# Designing an antibody against 4-oxalocrotonate tautomerase

The target, 4-oxalocrotonate tautomerase: MPHVIVKMIEGRSEEQKQALTAEVTKAVMTALGSAESSVSVAIQDFPRDAWTDKVYVPDIQGQPELVYKKPGYDPFK

The starting antibody Fv: VH: EVQLEESGPELVKPGASVKISCKASGYTFTDYQMNWLRQKPGQGLEWIGWVKTDYTKYNEKFKDKATLTADTSSSIVYMHLSSLTSDDNAVYFCTRSEVFIALAYWGEGTLLTVSS VL: DILMTQTPLSLPVSLGDQASISCRSSQSSSSWLWSFFLEWYLQKPGQSPTLLIYKVSSRASGVPDRFSGSGSGTDFTLKISRVEAEDLGVYYCFQSLFNPPTFGAGTKLEVK

A model of the two together, with the target as the first chain:
């Protein structure tokens, strides 16, 4: 039962979030063969000035073995 | 304006291969998926696959028949069709996807005739 | 593959009539998910198809408001409130939720 958590900087509309959720659900169904009912998607907003401390450091920098696609940016330079 | 210009009609012999093209203009080529579709005479539409830069996805029905490639420097997508038979007689369309629209813009179609 | 069953396959009308075209999916999904992957196309004789409706009910740019789409679950409908001569041709429903994307067989709208 795949559960997808999308963490992003705040500012996207509800329509954009719904469209993102639909495309992510479809991608999981296609790639994994999951039934729609087995897929859940959560979206979590963060203020821009909290991104490095709340997301980049703990999730990207701190868990490199879980990162299957690295970001093209580095907030520490 | 978005334009999709397909290559001209093809007349080929059974067993041959053909490569048809779709030249894109009026937008940033690498930002969008390009699809190919088939319409046999007097029949409906079938999705063959899409290509976006180095990524492709195929309808399983066509995976041994069609190969899709893109040339980003010229903004052209290609479809190579192999081992042609009269079953491949059709018009072939290229289309461009958009965020909410799978087949937003259409080429004029390329008529393929395989004659014995 | 998901079968999209269109009814009727041929729809003769008088100009000015209302027309209704049905499309049924062989597989159910939630209606919010379908609202991103269900489209309608019109192919006029000798032409490439053109987009009419996307997201079940959103009209494409330049499409008159006499066209409307609706539906959920497995059942979808395209309605034309007053058929004009320029509306004649073959209508296709299209799903891109399940792989491979598939079309219905088409409904030919023609004058009686």
């Amino acid at each position: 039962m795949p559960h997808v958590i999308v963490k992003m900087i705040e500012g996207r509309s509800e329509e954009q979030k719904q469209a993102l959720t639909a495309e992510v659900t479809k991608a999981v169904m296609t790639a994994l063969g999951s039934a729609e009912s087995s897929v859940s998607v959560a979206i979590q907003d963060f203020p821009r000035d909290a991104w490095t401390d709340k997301v980049y450091v703990p999730d990207i920098q701190g868990q490199p073995e879980l990162v299957y696609k690295k970001p093209g940016y580095d907030p520490f330079k | 304006e978005v334009q999709l210009e397909e290559s001209g009609p093809e007349l080929v012999k059974p067993g041959a291969s053909v490569k048809i093209s779709c030249k894109a203009s009026g937008y940033t080529f690498t930002d969008y998926q390009m699809n190919w579709l088939r319409q046999k005479p007097g029949q409906g539409l079938e999705w063959i696959g899409w290509v976006k830069t180095d990524y492709t996805k195929y309808n399983e029905k066509f995976k041994d028949k069609a190969t899709l490639t893109a040339d980003t420097s010229s903004s052209i997508v290609y479809m190579h069709l192999s081992s042609l038979t009269s079953d491949d007689n059709a018009v072939y369309f290229c289309t461009r996807s958009e965020v909410f629209i799978a087949l937003a813009y259409w080429g004029e179609g390329t008529l393929l005739t395989v004659s014995s | 593959d998901i079968l999209m069953t269109q009814t009727p396959l041929s729809l003769p009308v008088s100009l000015g009539d209302q027309a209704s075209i049905s499309c049924r999916s062989s597989q159910s999904s939630s209606s919010w998910l379908w609202s991103f992957f269900l489209e309608w196309y019109l192919q006029k004789p000798g032409q490439s198809p053109t987009l009419l409706i996307y997201k079940v009910s959103s009209r494409a740019s330049g499409v008159p408001d006499r066209f409307s789409g609706s539906g959920s679950g497995t059942d979808f409908t395209l309605k034309i409130s007053r058929v004009e001569a320029e509306d004649l041709g073959v209508y296709y429903c299209f799903q891109s939720l399940f792989n491979p994307p598939t079309f219905g067989a088409g409904t030919k709208l023609e004058v009686k």

The site is helical. Target A19 and A22 offer a low, nonpolar surface, with E15, Q18, T21, E23, T25, K26, M29, T30 and E36 completing the patch. The antibody meets it mainly through light loops CDR-L1 and CDR-L3, while heavy F100 rests on target A19.

Antibody residues are marked heavy or light, and numbering is sequential along each chain. All structures and effects described here come from a structural model, so they are plausible predictions that no experiment has checked.

## Trial 1: light S29A

Light S29 in CDR-L1 hydrogen-bonds to target E36. What happens when light S29A removes its hydroxyl?

Prediction: The variant is predicted to bind more tightly than the start and becomes the current lead. Alanine only grazes target E36, and light F98 eases away from target M29. The serine's hydrogen bond appears dispensable, though the contacts do not explain the gain.

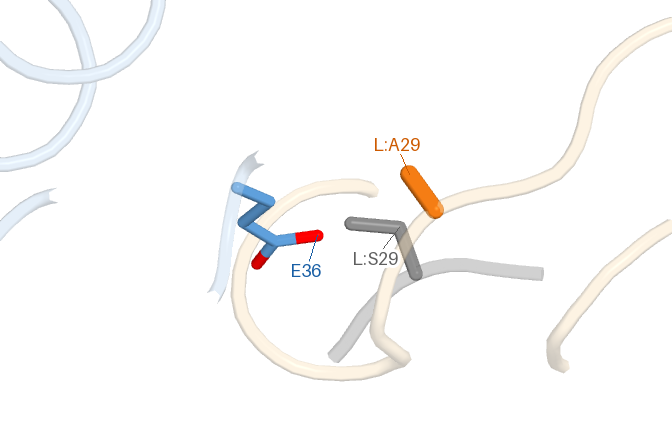
Light S29A beside target E36, with the old side chain gray, the new one orange and the target blue. Only one of the repeated predictions is pictured each time, with dashes for its possible hydrogen bonds; the text goes by what most predictions agree on, which may be fewer bonds.

## Trial 2: light F37W

Light F37 in CDR-L1 lies against target A22, E23 and K26. How does the larger ring of light F37W fare?

Prediction: It is predicted to bind more weakly than the current lead, so phenylalanine stays. Tryptophan reaches the same residues, which suggests extra bulk to accommodate without any new partner.

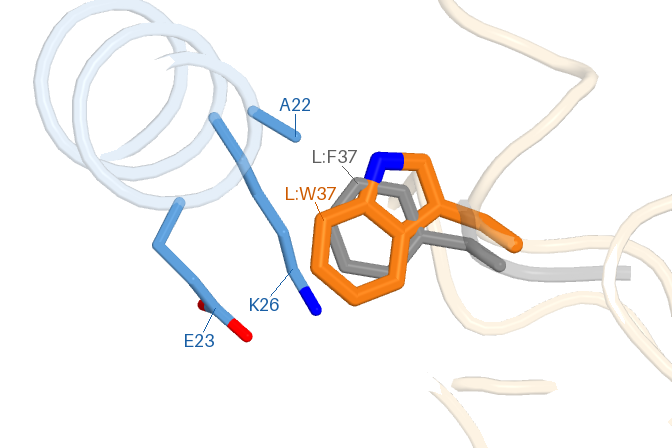
Light F37W with target A22, E23 and K26.

## Trial 3: light S30D, W32L and F98I

In CDR-L1, light S30 hydrogen-bonds to target E36 through backbone and side chain, and light W32 covers target T21 and A22. Light F98 in CDR-L3 brushes target M29. What do light S30D, W32L and F98I do together?

Prediction: This design is predicted to bind far more weakly and is dropped. The model cannot place it reliably. Aspartate may repel target E36, and leucine may cover too little of the helix, but no swap can be blamed individually.

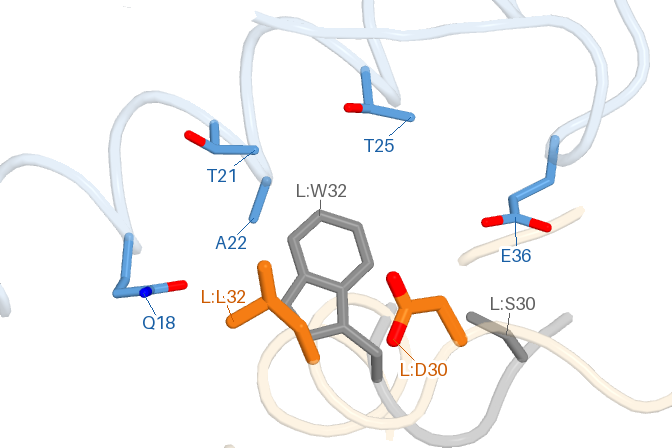
Light W32L and S30D with target Q18, T21, A22, T25 and E36.

## Trial 4: light L33M, F36V and N99D

In CDR-L1, light L33 meets target T25, M29 and E36, while light F36 covers target Q18, A19 and A22. Light N99 in CDR-L3 skims target K26 and T30. What follows from light L33M, F36V and N99D?

Prediction: The current lead stands, as the variant is predicted to bind more weakly. Valine reaches only target A22, methionine trades target M29 for K26, and aspartate stays peripheral. Light L97 also loses its hold on target K26. Reduced nonpolar coverage is a plausible cause, although the swaps are not separated.

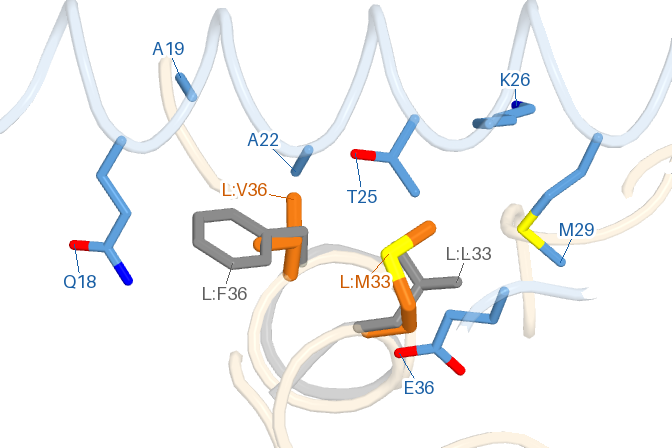
Light L33M and F36V with target Q18, A19, A22, T25, K26, M29 and E36.

## Trial 5: light S96Y

Light S96 in CDR-L3 makes a backbone hydrogen bond to target K26. What is the effect of light S96Y?

Prediction: Predicted binding is essentially unchanged, and the current lead keeps serine. Tyrosine makes the same bond, probably because a backbone contact depends little on the side chain.

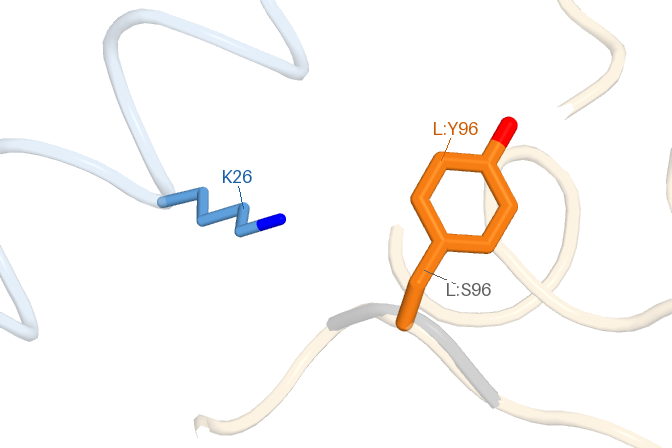
Light S96Y with target K26.

## Trial 6: light W32Y

Light W32 rests on target T21 and A22. How does a smaller, hydroxyl-bearing ring, light W32Y, compare?

Prediction: The tyrosine variant is predicted to bind more weakly and is set aside. It keeps that packing and adds hydrogen bonds to the target Q18 side chain and the backbone of target Q18 and A22. Tryptophan's broad face may be worth more than these bonds, which must compete with water.

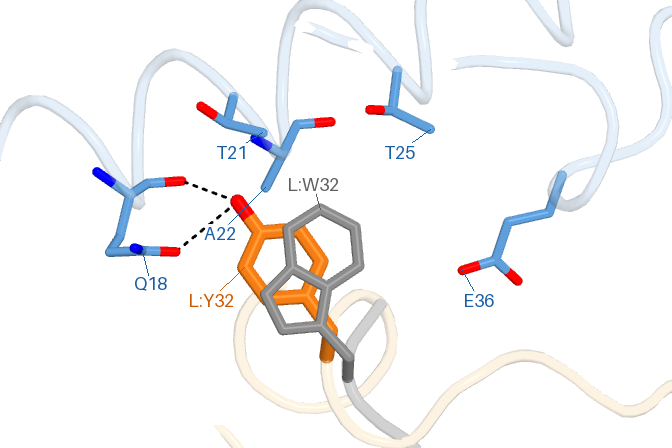
Light W32Y with target Q18, T21, A22, T25 and E36.

## Trial 7: light W32R

Light W32R replaces the same ring over target T21 and A22 with a flexible, positive side chain. How does binding respond?

Prediction: The antibody is predicted to bind much more weakly, so tryptophan remains. No dependable bound arrangement emerges. The methyl groups of threonine and alanine probably suit a ring better than a charge that needs water or a counterion.

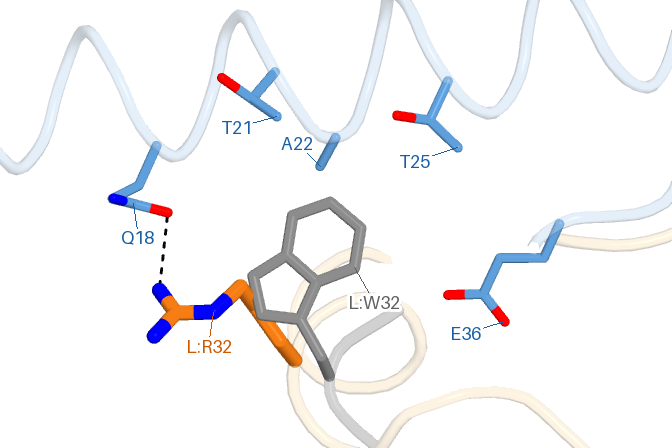
Light W32R with target Q18, T21, A22, T25 and E36.

## Trial 8: light F36W

Light F36 sits over target Q18, A19 and A22. What does enlarging it through light F36W do?

Prediction: This design is predicted to bind more tightly and takes over as the current lead. Tryptophan covers the same residues, while light K55 in CDR-L2 gains a salt bridge to target E15 and light F98 settles back onto target M29. The small target alanines likely leave room for a wider ring, which may also seat the neighboring loops better.

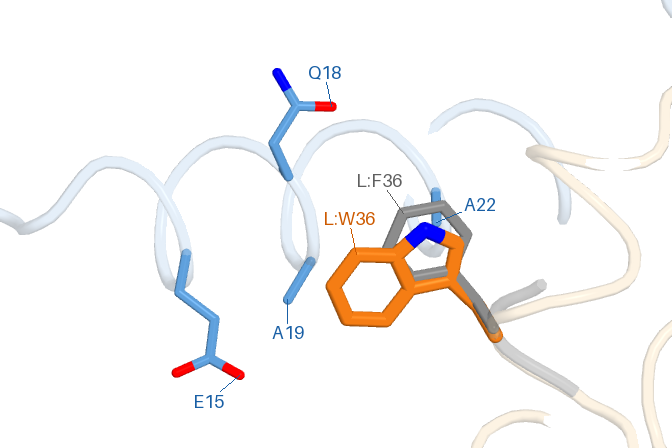
Light F36W with target E15, Q18, A19 and A22.

## Trial 9: light W36F, F37Y and P101D

Light W36 covers target Q18, A19 and A22, and light F37 meets target A22, E23 and K26. Light P101 in CDR-L3 has no lasting target contact. What comes of light W36F, F37Y and P101D?

Prediction: The combination is predicted to bind far more weakly and is discarded. Its position on the target is uncertain. Reversing trial 8 probably costs something, and the added hydroxyl or the loss of proline's rigidity may add to the damage.

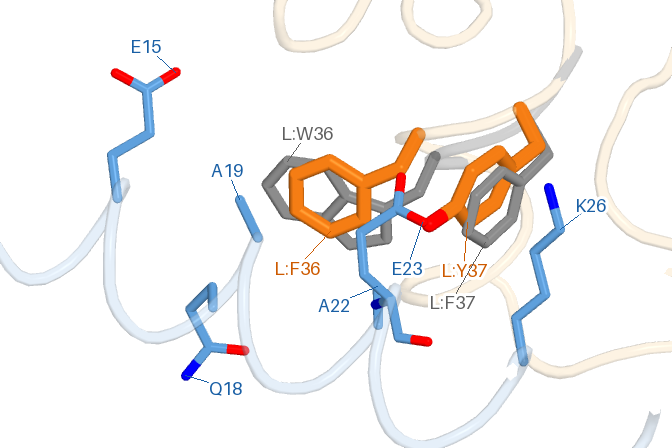
Light F37Y and W36F, overlaid on the earlier design's pose, with target E15, Q18, A19, A22, E23 and K26.

## Trial 10: light W34I, W36F and N99F

Light W34 in CDR-L1 makes no consistent target contact, light W36 lies on target Q18, A19 and A22, and light N99 grazes target T30. How do light W34I, W36F and N99F fare?

Prediction: The resulting antibody is predicted to bind more weakly, leaving the current lead in place. Contacts at the swapped positions look the same, but light L33 leaves target M29, and the bridge from light K55 to target E15 breaks. This fits a reversal of trial 8, though the other swaps may contribute.

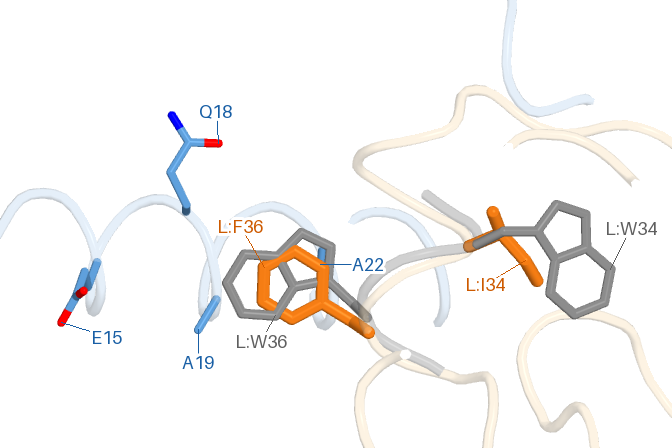
Light W36F and W34I with target E15, Q18, A19 and A22.

## Trial 11: light W32N

In the current lead, light W32 hydrogen-bonds to target Q18 as well as covering T21 and A22. What happens with the small amide of light W32N?

Prediction: The swap is rejected, as the variant is predicted to bind far more weakly, with no trustworthy placement. Asparagine can form hydrogen bonds but offers little packing surface. Together with tyrosine and arginine, it points to a need for a large aromatic face.

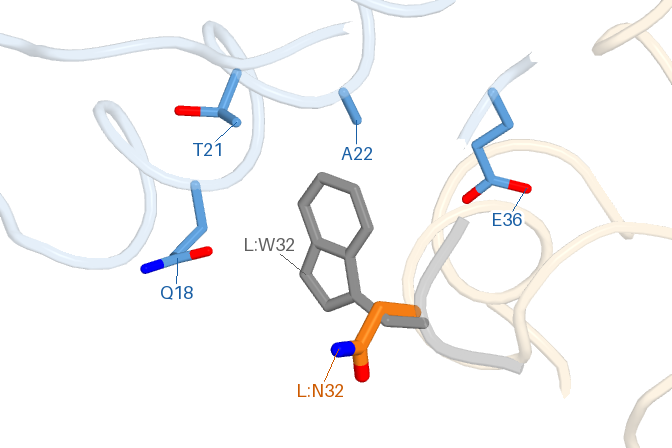
Light W32N with target Q18, T21, A22 and E36.

## Trial 12: light F37K

Light F37 touches target A22, acidic E23 and basic K26. What does a positive charge, light F37K, do here?

Prediction: With lysine, the design is predicted to bind much more weakly, and the current lead is retained. The model finds no convincing complex. Any attraction to target E23 is presumably outweighed by lost ring packing or repulsion from target K26.

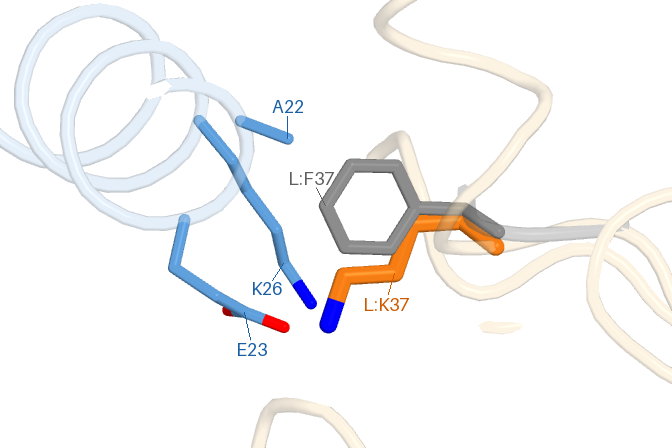
Light F37K, overlaid on the earlier design's pose, with target A22, E23 and K26.

## Trial 13: light A29M

Light A29 makes only glancing contact with target E36. How does the longer side chain of light A29M fare?

Prediction: Alanine stays, because this variant is predicted to bind far more weakly. Its contacts cannot be assigned reliably. Since alanine and serine both allow a modelled complex, methionine may be too bulky for this part of the loop.

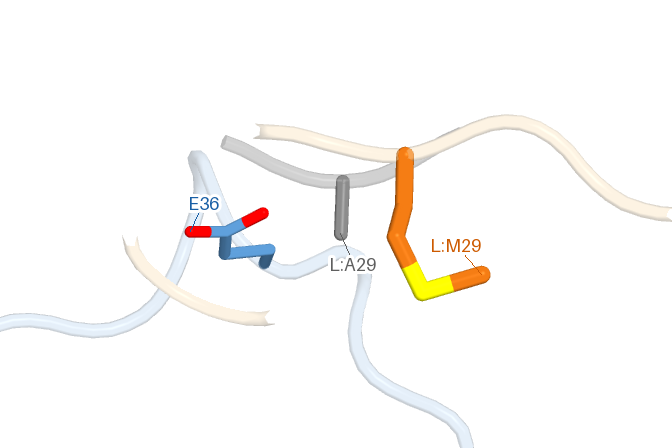
Light A29M with target E36.

## Trial 14: light L97I

Light L97 in CDR-L3 leans on target K26. What happens when light L97I moves the side chain's branch point?

Prediction: The variant is predicted to bind much more weakly and is not kept. Isoleucine merely brushes target K26, M29 and T30, and light L33 loses its packing against target A22 and T25. Branching next to the backbone may shift CDR-L3 and unsettle CDR-L1 beside it.

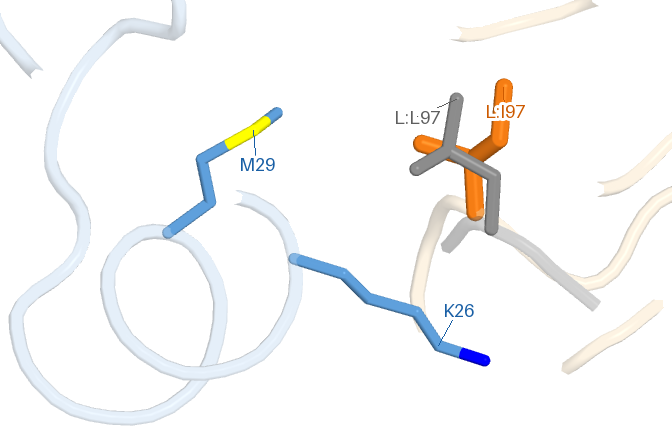
Light L97I with target K26 and M29.

## Trial 15: light S96F, N99D and P101D

Light S96 has its backbone bond to target K26, light N99 skims target T30, and light P101 lacks a stable target contact. What results from light S96F, N99D and P101D?

Prediction: The design is predicted to bind more tightly, and all three swaps enter the current lead. Their direct contacts are unchanged, while heavy K57 in CDR-H2 now lies near target K26, a normally unfavorable pairing of like charges. The aspartates might offset that positive charge, but the contacts do not explain the gain, and no single swap can take the credit.

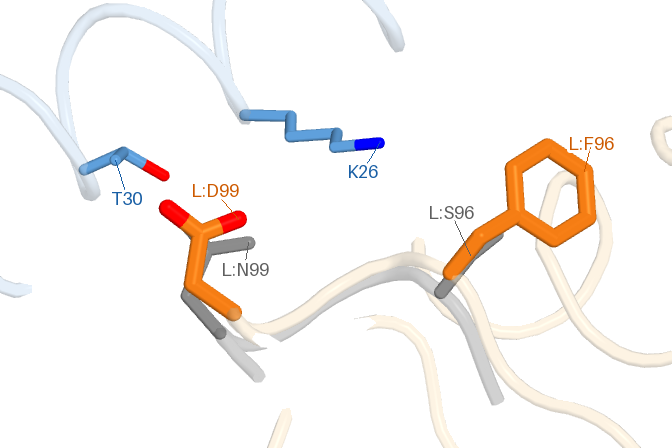
Light S96F and N99D with target K26 and T30.

## The final design

The best design overall: VH: EVQLEESGPELVKPGASVKISCKASGYTFTDYQMNWLRQKPGQGLEWIGWVKTDYTKYNEKFKDKATLTADTSSSIVYMHLSSLTSDDNAVYFCTRSEVFIALAYWGEGTLLTVSS VL: DILMTQTPLSLPVSLGDQASISCRSSQSASSWLWSWFLEWYLQKPGQSPTLLIYKVSSRASGVPDRFSGSGSGTDFTLKISRVEAEDLGVYYCFQFLFDPDTFGAGTKLEVK

It carries light S29A, F36W, S96F, N99D and P101D and is predicted to bind far more tightly than the start. Confidence in its modelled interface is moderate.

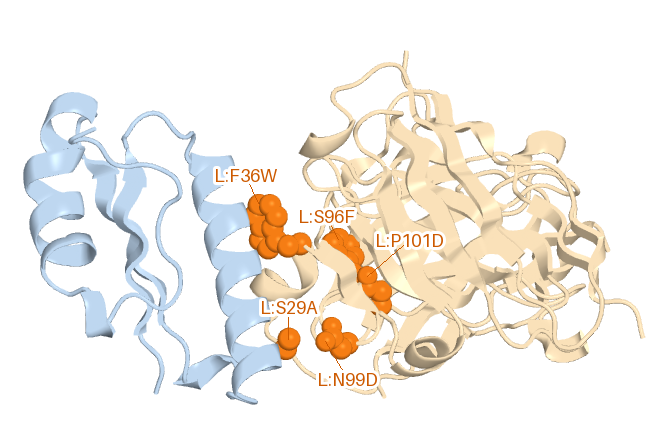
The final complex, with the target pale blue, the antibody pale orange and side chains that differ from the start as orange spheres.

## What this target wants

The predictions favor aromatic side chains gathered around target A22: tryptophan at light 32 and 36, and phenylalanine at light 37. Light L33 extends this nonpolar cover toward target T25 and M29, light F98 also meets M29, and heavy F100 rests on target E15 and A19. Against target K26, light 97 does much better with leucine than isoleucine.

Polar contacts ring this core, with light S30 bonding to target E36 and light K55 pairing with target E15. Light 96 holds target K26 through a backbone bond and tolerates serine or an aromatic ring. Aspartates at light 99 and 101 are favored only as tested together with light F96.

The predictions argue for keeping light 29 small, preferably alanine, and for avoiding smaller or charged residues at light 32, a smaller side chain at light 36, and lysine or tryptophan at light 37.